Shaping a minibinder for a response regulator receiver domain

How can a small helical protein grip a surface where hydrophobic side chains lie among charges and loop backbone? It must cover the nonpolar parts without stranding polar groups away from water. That is the problem posed by this receiver domain, from a Bacteroidota response regulator receiver domain-containing protein. All structures and binding effects here are inferred by computation, not observed.

Target sequence: MKKVLLIEDDAPLCLLLEKILKNTCEIFIINDGMEAWSWLTDGNTPDLIISDLKLPNLDGIELLENLSNSGLFTNIPVIVLSGYEDGSKRRRCLELGAFTYLLKPFDPQSLVTEVDRALAFRKENLLVN

Starting binder: MNEQKREAINLYLDALYHKLLSDGFSKEEADEIIEKLEKSETFEELEKTLDEIEEKYDFSEGVLYYFKMIKELIEKLKQ

Computed backbone of the complex, before any changes:
């Protein structure tokens, strides 16, 4: 079963995301950006990262910067969740290599579609590398 | 409102329920609020009920954020 790292500090939203994804993915939840970075650098390798932009201690853009500067995480897709239609932040996230940028509130089916696309992207990259 | 759109709304209502409890609402108050919202049969009724409840209580910014998200979800699902 595919492993998803969910980085989100809002507990009700974490429950919502778990309900949407529980039957297709194993979800590991971290509610702090620095803890998420530490978890990744400790050798844990998810198949997909879903990250909110607004996080304590290390925000989602800073996390993306860290990921993009490291060669160890180039094959792990990142889906960004954001509360605002912020064109500059969306553009920055995509420039930093985010797989996609999804506005909150999202239609649950749209999230499932993007997760499936990201996991398919991950699988193809692993096969050729 | 079709079954898929109702399911999407109900997922967000469940998140709102947990937010209400974390903000200190009693289980009884949170149940009453969610039941009113769940009984809405149309998007228009749901929007009206959200406005009425929002006017009745002095909600935290966190709860109001969920009300805002649900209103925005309704607009996306209408399309």
């Amino acid at each position: 079963m595919k492993k998803v790292l969910l980085i989100e500090d809002d507990a009700p939203l974490c429950l919502l995301l778990e309900k949407i994804l529980k039957n297709t993915c194993e979800i590991f939840i971290i509610n702090d950006g620095m803890e998420a970075w530490s978890w990744l650098t400790d050798g844990n390798t998810p198949d997909l990262i879903i990250s909110d932009l607004k996080l304590p201690n290390l925000d989602g853009i800073e996390l993306l910067e860290n990921l993009s500067n490291s060669g160890l995480f180039t094959n792990i897709p990142v889906i960004v969740l954001s509360g605002y239609e912020d064109g500059s932040k969306r553009r920055r996230c995509l420039e930093l290599g985010a797989f996609t940028y999804l506005l909150k509130p999202f239609d649950p089916q749209s999230l499932v579609t993007e997760v499936d696309r990201a996991l398919a992207f991950r699988k193809e990259n692993l096969l050729v590398n | 409102m079709n079954e898929q759109k109702r399911e999407a709304i109900n997922l967000y209502l469940d998140a709102l329920y947990h937010k209400l409890l974390s903000d200190g609402f009693s289980k009884e108050e949170a149940d009453e609020i969610i039941e009113k919202l769940e009984k809405s049969e149309t998007f228009e009724e749901l929007e009206k009920t959200l406005d009425e409840i929002e006017e009745k209580y002095d909600f935290s910014e966190g709860v109001l954020y969920y009300f805002k998200m649900i209103k925005e979800l309704i607009e996306k699902l209408k399309q």

The binder meets the target with helix 1 and helix 4. Every mutation is in the binder, and each round is compared with the working design, the best so far.

1. What follows from A8→D + Y65→A + M69→I, when A8 rests on target P108, Y65 grazes target G83 and K104, and M69 lies against target P105? Predicted affinity falls sharply. No reliable binding arrangement emerges. A carboxylate may suit a proline ring poorly, though any of these mutations could be responsible.

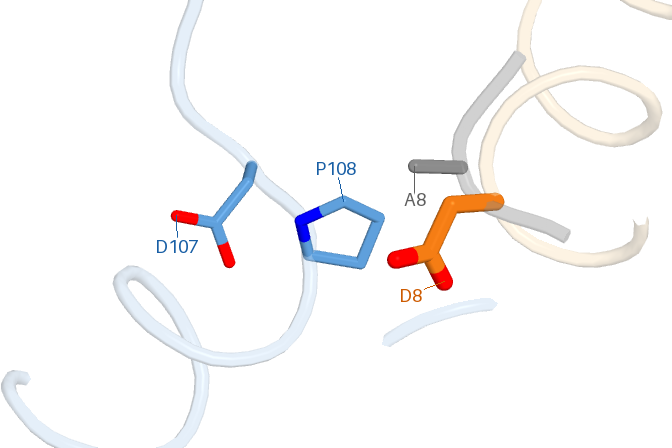
A8→D near target D107 and P108, with the old side chain gray, the new one orange and target residues blue. Dashes in these pictures mark polar contacts in a single prediction; the text counts only contacts that most of the models share.

2. A15 sits against target P12 and L16, while L77 just brushes target D107; how does A15→L + L77→Q fare? Computed binding goes far down. The model cannot place the binder with confidence, perhaps because leucine overfills the space that alanine's methyl occupies.

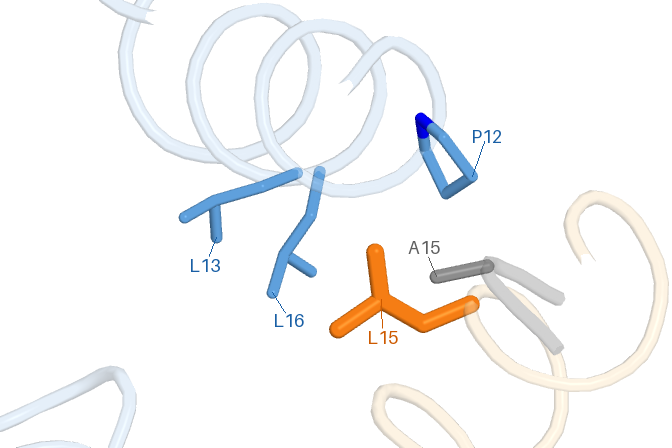
A15→L near target P12, L13 and L16.

3. What about D14→E + H18→K + E72→A, given that D14 forms a salt bridge with target K19, H18 touches target P12 and L15, and E72 meets target P105? The modelled interface deteriorates badly. The new side chains keep the same partners, but binder M69 loses target P105. The contacts hardly explain so large a drop.

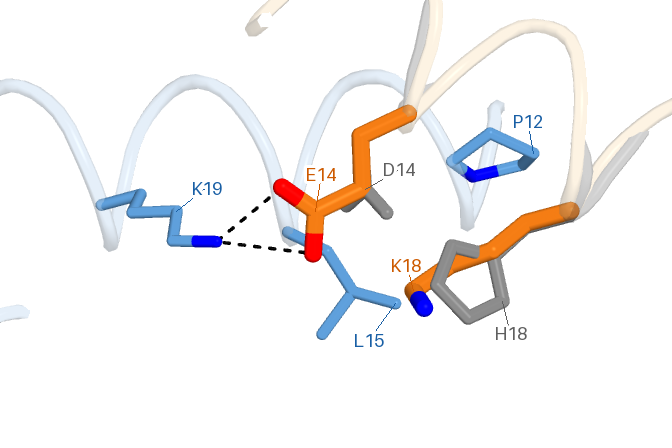
H18→K + D14→E with target P12, L15 and K19.

4. Binder Q4 skims target Q109 and D14 pairs with target K19, so what does Q4→K + D14→N do? Predicted affinity stays about level. K4 still skims the same glutamine, and neutral N14 only grazes the target lysine, suggesting that the salt bridge is dispensable.

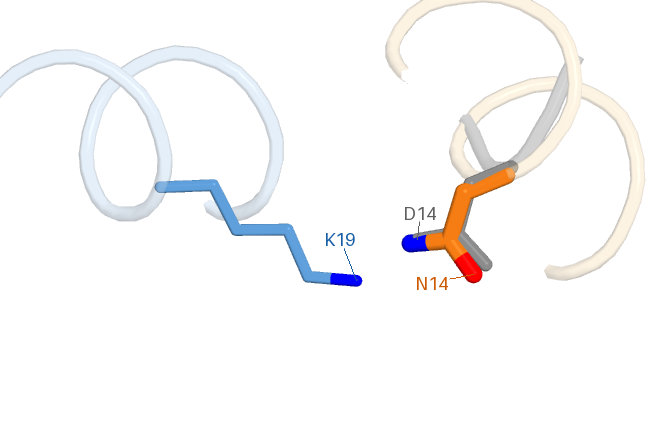
D14→N beside target K19.

5. How does D14→E + H18→Y affect the bridge to target K19 and the histidine's contact with target P12 and L15? The pair is predicted to be tolerated, without gain, and is not kept. E14 preserves the bridge, and Y18 covers the same hydrophobic patch, as another flat ring plausibly would. This points to H18→K or E72→A as the trouble in round 3.

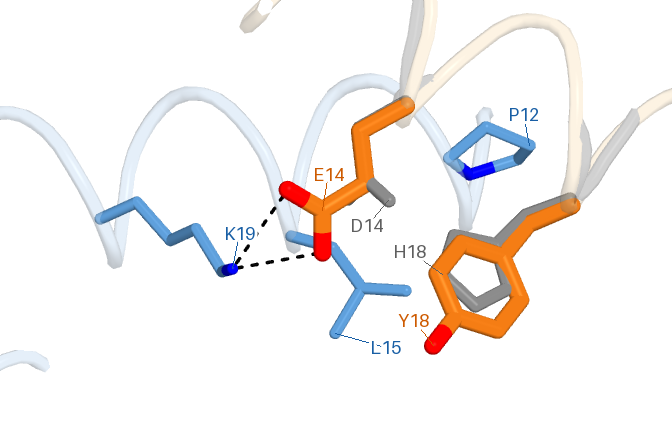
H18→Y + D14→E with target P12, L15 and K19.

6. L11 lies against target K19 and P108, Y66 hydrogen-bonds to target D10 and the L13 backbone, and L77 brushes target D107; where does L11→E + Y66→A + L77→I lead? It is predicted to destabilize the complex severely. No dependable docking remains. Losing the tyrosine's hydrogen bonds and putting charge in place of leucine are both plausible causes.

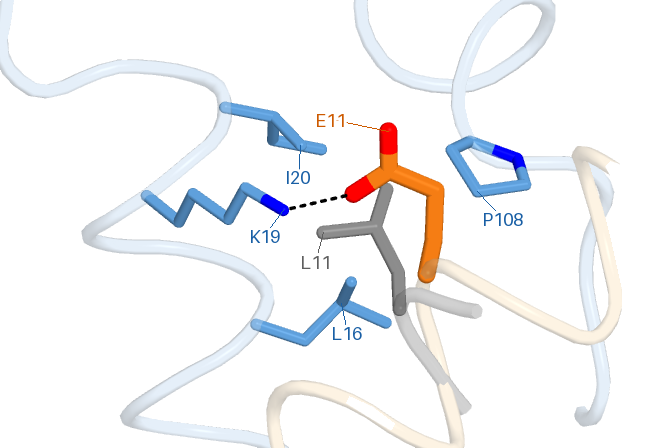
L11→E among target L16, K19, I20 and P108.

7. What comes of Y12→I + A15→N, where Y12 touches target L16 and P105 and hydrogen-bonds to the F106 backbone, and A15 meets target P12 and L16? Computed binding drops steeply, and the binder's position becomes uncertain. Isoleucine has no side-chain hydrogen-bond donor, while asparagine may be too large and polar for its spot.

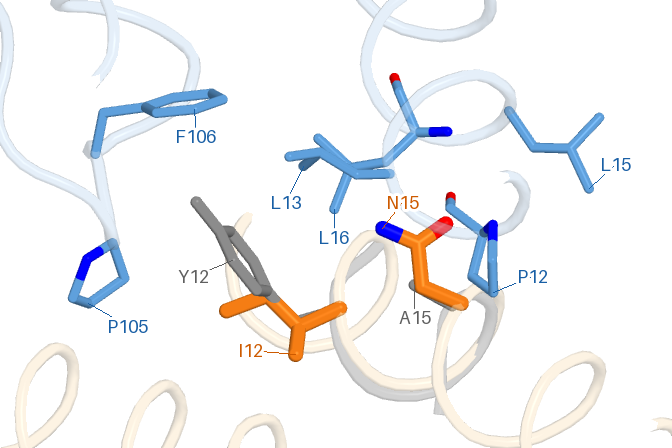
A15→N + Y12→I, laid onto the earlier design's pose, near target P12, L16, P105 and F106.

8. And Y12→W + K76→Q + L77→Y, with Y12 bonded to the target F106 backbone, K76 bonded to the target P105 backbone and L77 at the edge of target D107? Predicted affinity rises, and this becomes the working design. W12 keeps the backbone bond and lies against target L13, L16, P105 and F106. Q76 retains its backbone bond, while Y77 rests on target D107 and hydrogen-bonds to it. Broader hydrophobic coverage and the added polar contact probably help, although their shares cannot be separated.

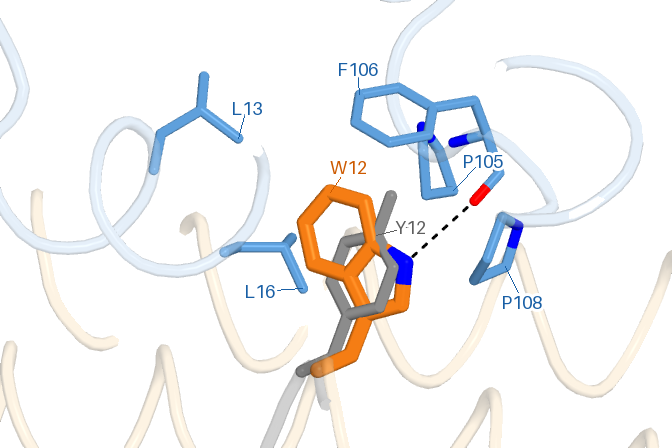
Y12→W among target L13, L16, P105, F106 and P108.

9. Does S22→E + E35→D + K71→L matter, when none of these residues steadily touches the target? Computed binding hardly moves, and the working design stands. E22 reaches target P12 but approaches the like charge of target D10, and binder Q76 loses its backbone bond. D35 and L71 make no lasting contact. Small gains and losses may cancel.

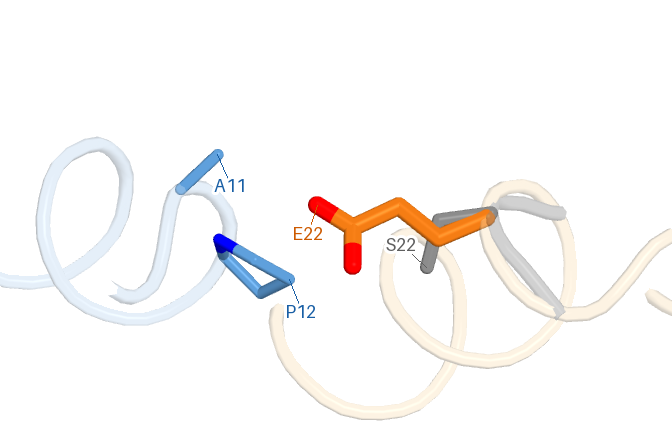
S22→E near target A11 and P12.

10. With D14 bridging to target K19 and M69 against target P105, what is the effect of D14→A + M69→E? The pair is predicted to be highly damaging. The binder docks differently, with A14 grazing target L16 and K19 and E69 lacking a steady partner. Since round 4 gave up the bridge without apparent cost, replacing hydrophobic methionine with a charge is the likelier cause.

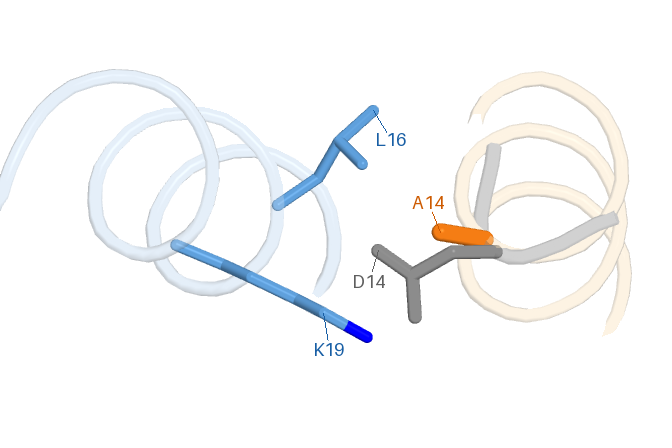
D14→A with target L16 and K19, the old binder laid onto the new pose.

11. Binder M69 and L73 cover target P105, and Q76 bonds to its backbone; how does M69→D + L73→Y + Q76→N turn out? The modelled interface deteriorates greatly, leaving no trustworthy placement. Added charge, greater bulk and a shorter amide could each disturb the fit around this proline.

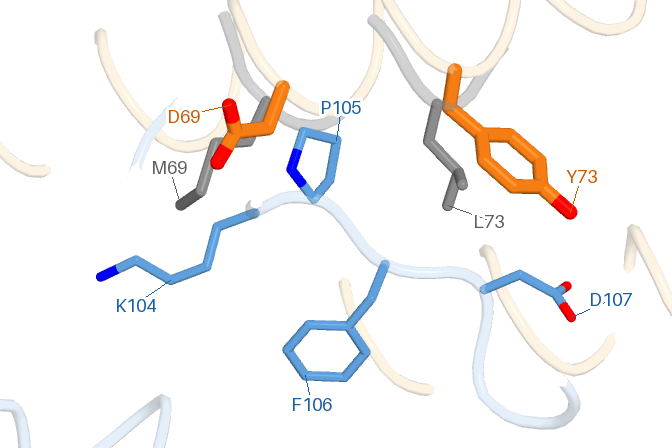
L73→Y + M69→D, laid onto the earlier design's pose, near target K104, P105, F106 and D107.

12. What happens with A15→L + E72→F, at positions touching target P12 and L16 and target P105, respectively? Predicted affinity plunges. The model settles on no clear arrangement. Leucine at 15 has now accompanied a steep loss with different partners, strengthening the case for crowding.

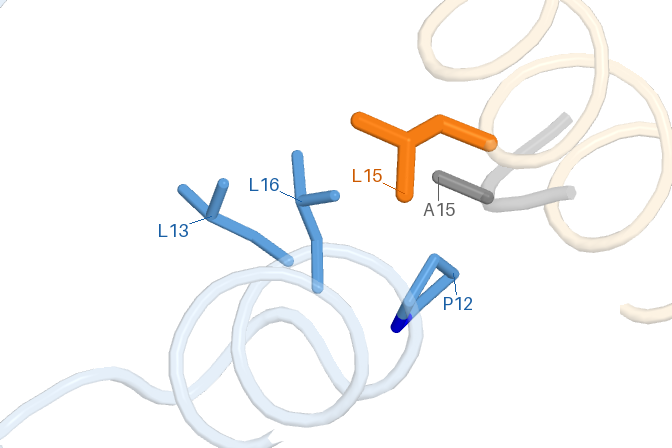
A15→L beside target P12, L13 and L16.

13. In the working design, A8 meets target P108, binder K19 touches target P12 and forms a salt bridge with target D10, and Y77 bonds to target D107; what does A8→E + K19→G + Y77→F bring? Computed binding goes down a long way. The docking is unresolved, possibly because the groups that engaged these aspartates are gone, or because E8 fits poorly.

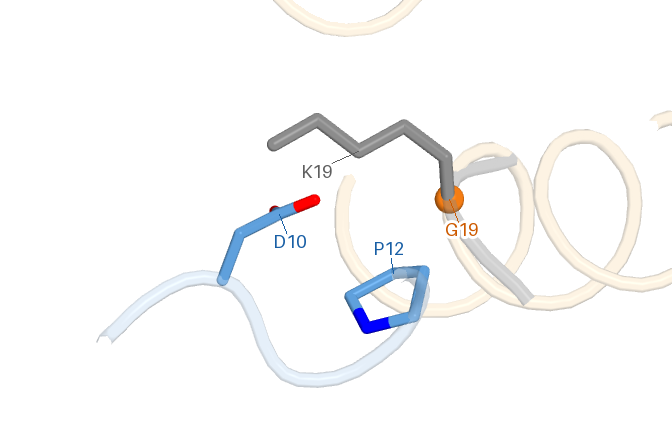
K19→G, laid onto the earlier design's pose, with target D10 and P12.

14. How does the complex respond to Y66→L + L73→V, where Y66 bonds to target D10 and the L13 backbone and L73 touches target P105? These mutations are predicted to destabilize it strongly. No convincing bound structure results. Leucine, like alanine in round 6, lacks tyrosine's hydroxyl, and valine may fall short of the proline.

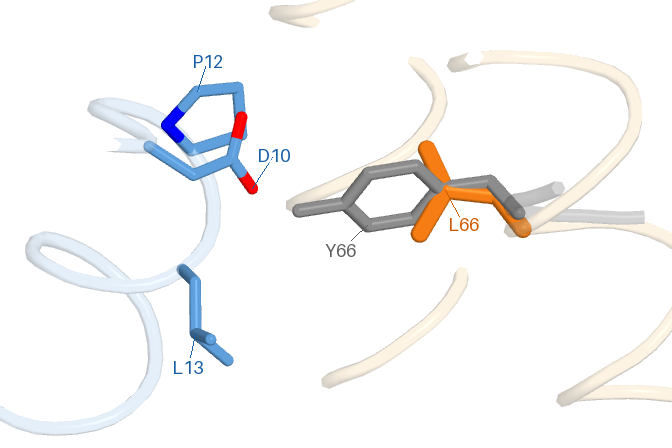
Y66→L, laid onto the earlier design's pose, with target D10, P12 and L13.

15. What of A8→V + W12→F + Y77→N, given A8 on target P108, W12 spanning target L13, L16, P105 and F106, and Y77 bonded to target D107? Predicted affinity falls heavily, and the binding mode is left in doubt. Phenylalanine lacks the donor that tyrosine and tryptophan offer the target backbone. Valine may also crowd its site, and asparagine may lack reach.

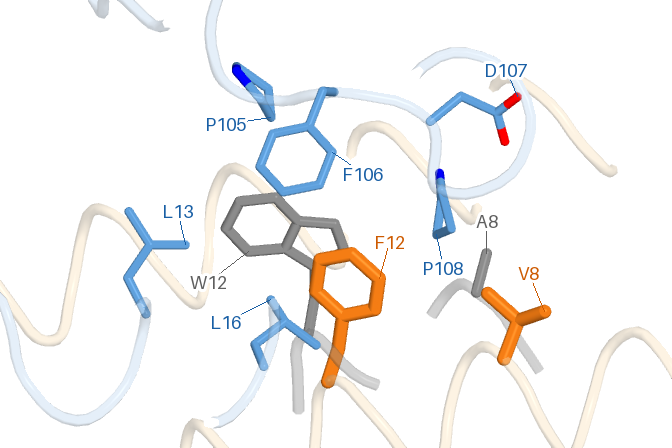
W12→F + A8→V near target L13, L16, P105, F106 and P108.

16. A15 faces target P12 and L16, binder K19 pairs with target D10, and E72 touches target P105; what results from A15→I + K19→E + E72→M? The set is predicted to be very damaging. The binder finds no secure position. Extra bulk at 15 is again suspect, and the charge reversal could turn attraction into repulsion.

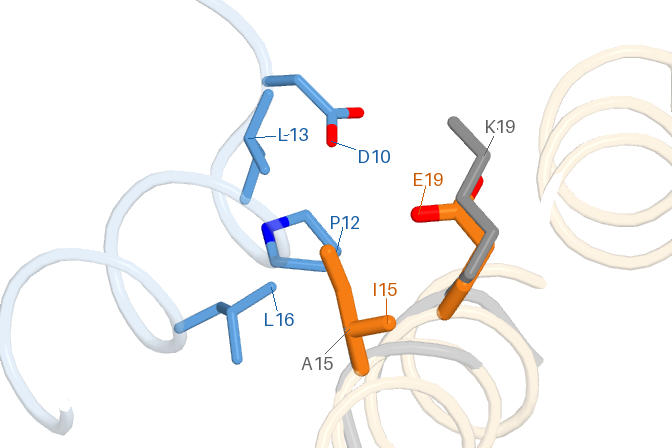
A15→I + K19→E near target D10, P12, L13 and L16.

17. What does A15→W + M69→W + L73→Y do where alanine meets target P12 and L16 and the other residues meet target P105? The modelled interface deteriorates drastically. No credible complex appears, probably because large rings cannot fit where smaller side chains already touch the target.

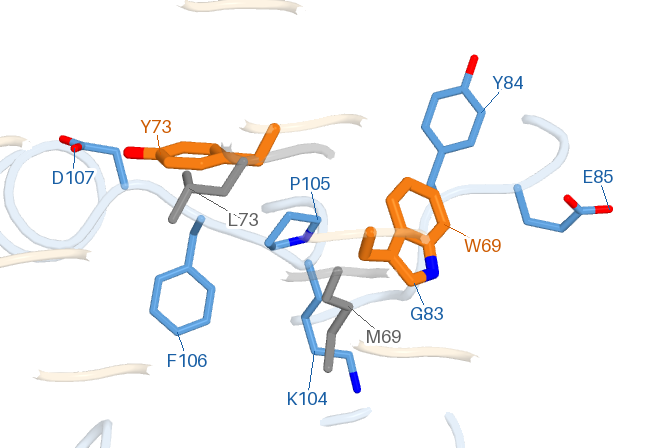
M69→W + L73→Y, laid onto the earlier design's pose, near target G83, Y84, K104 and P105.

18. L11 touches target K19 and P108, and D14 bridges to the same lysine; how does L11→Y + D14→Q compare? Computed binding goes down markedly. Y11 keeps those partners and also touches target L16 and I20, and Q14 hydrogen-bonds to target K19, but binder Y77 no longer rests against target D107. The larger ring may shift the fit, though the contacts leave the size of the loss unexplained.

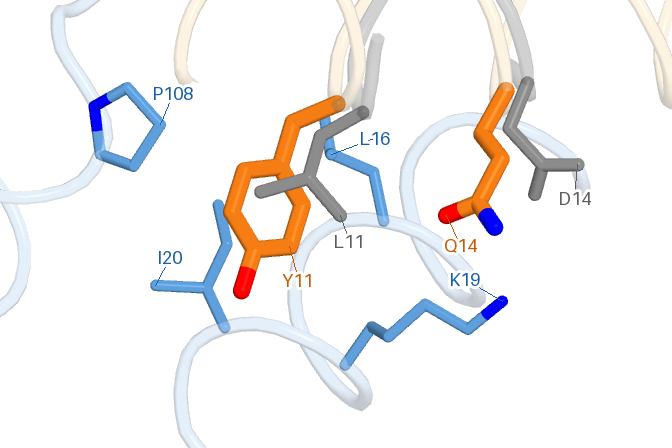
L11→Y + D14→Q with target L16, K19, I20 and P108.

19. With A8 against target P108 and S22 making no steady contact, what follows from A8→G + S22→E? Predicted affinity rises, and both mutations are kept. G8 only grazes the proline, while E22 sits near the like charge of target D10. These contacts show no obvious benefit. Since S22→E brought no net gain in round 9, glycine may be easing a tight fit, but neither mutation is tested alone.

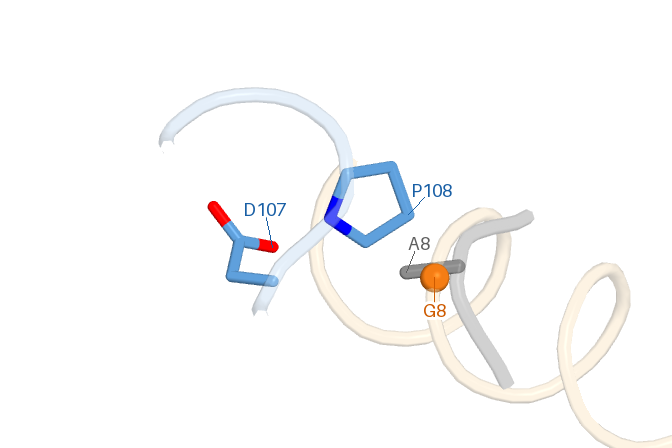
A8→G beside target D107 and P108.

The best design overall comes from round 19 and carries A8→G + Y12→W + S22→E + K76→Q + L77→Y. Its computed binding is far above that of the start, and its interface is modelled with confidence.

Final binder: MNEQKREGINLWLDALYHKLLEDGFSKEEADEIIEKLEKSETFEELEKTLDEIEEKYDFSEGVLYYFKMIKELIEQYKQ

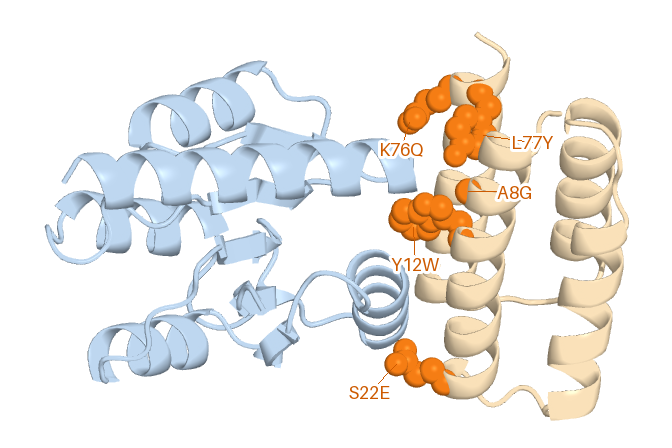
The final complex, with the target pale blue, the binder pale orange and side chains that differ from the start as orange spheres.

So what does this target want? Because mutations came in groups, each preference is an inference. On binder helix 1, the predictions favor an aromatic hydrogen-bond donor at 12, with tryptophan covering target L13, L16, P105 and F106. Around it they favor very small residues at 8 and 15, leucine at 11, a ring at 18 and lysine at 19 facing target D10. Position 14 appears more forgiving, accepting aspartate, glutamate or asparagine.

On binder helix 4, the predictions favor tyrosines at 66 and 77 to bond with target D10 and D107. Target P105 is best surrounded by flexible, nonpolar M69 and L73, with E72 alongside and glutamine or lysine at 76 reaching its backbone. They disfavor added bulk at 8, 11, 15, 69 or 73, acidic side chains at 8, 11, 19 or 69, and removal of the hydrogen-bonding groups at 12, 66 and 77.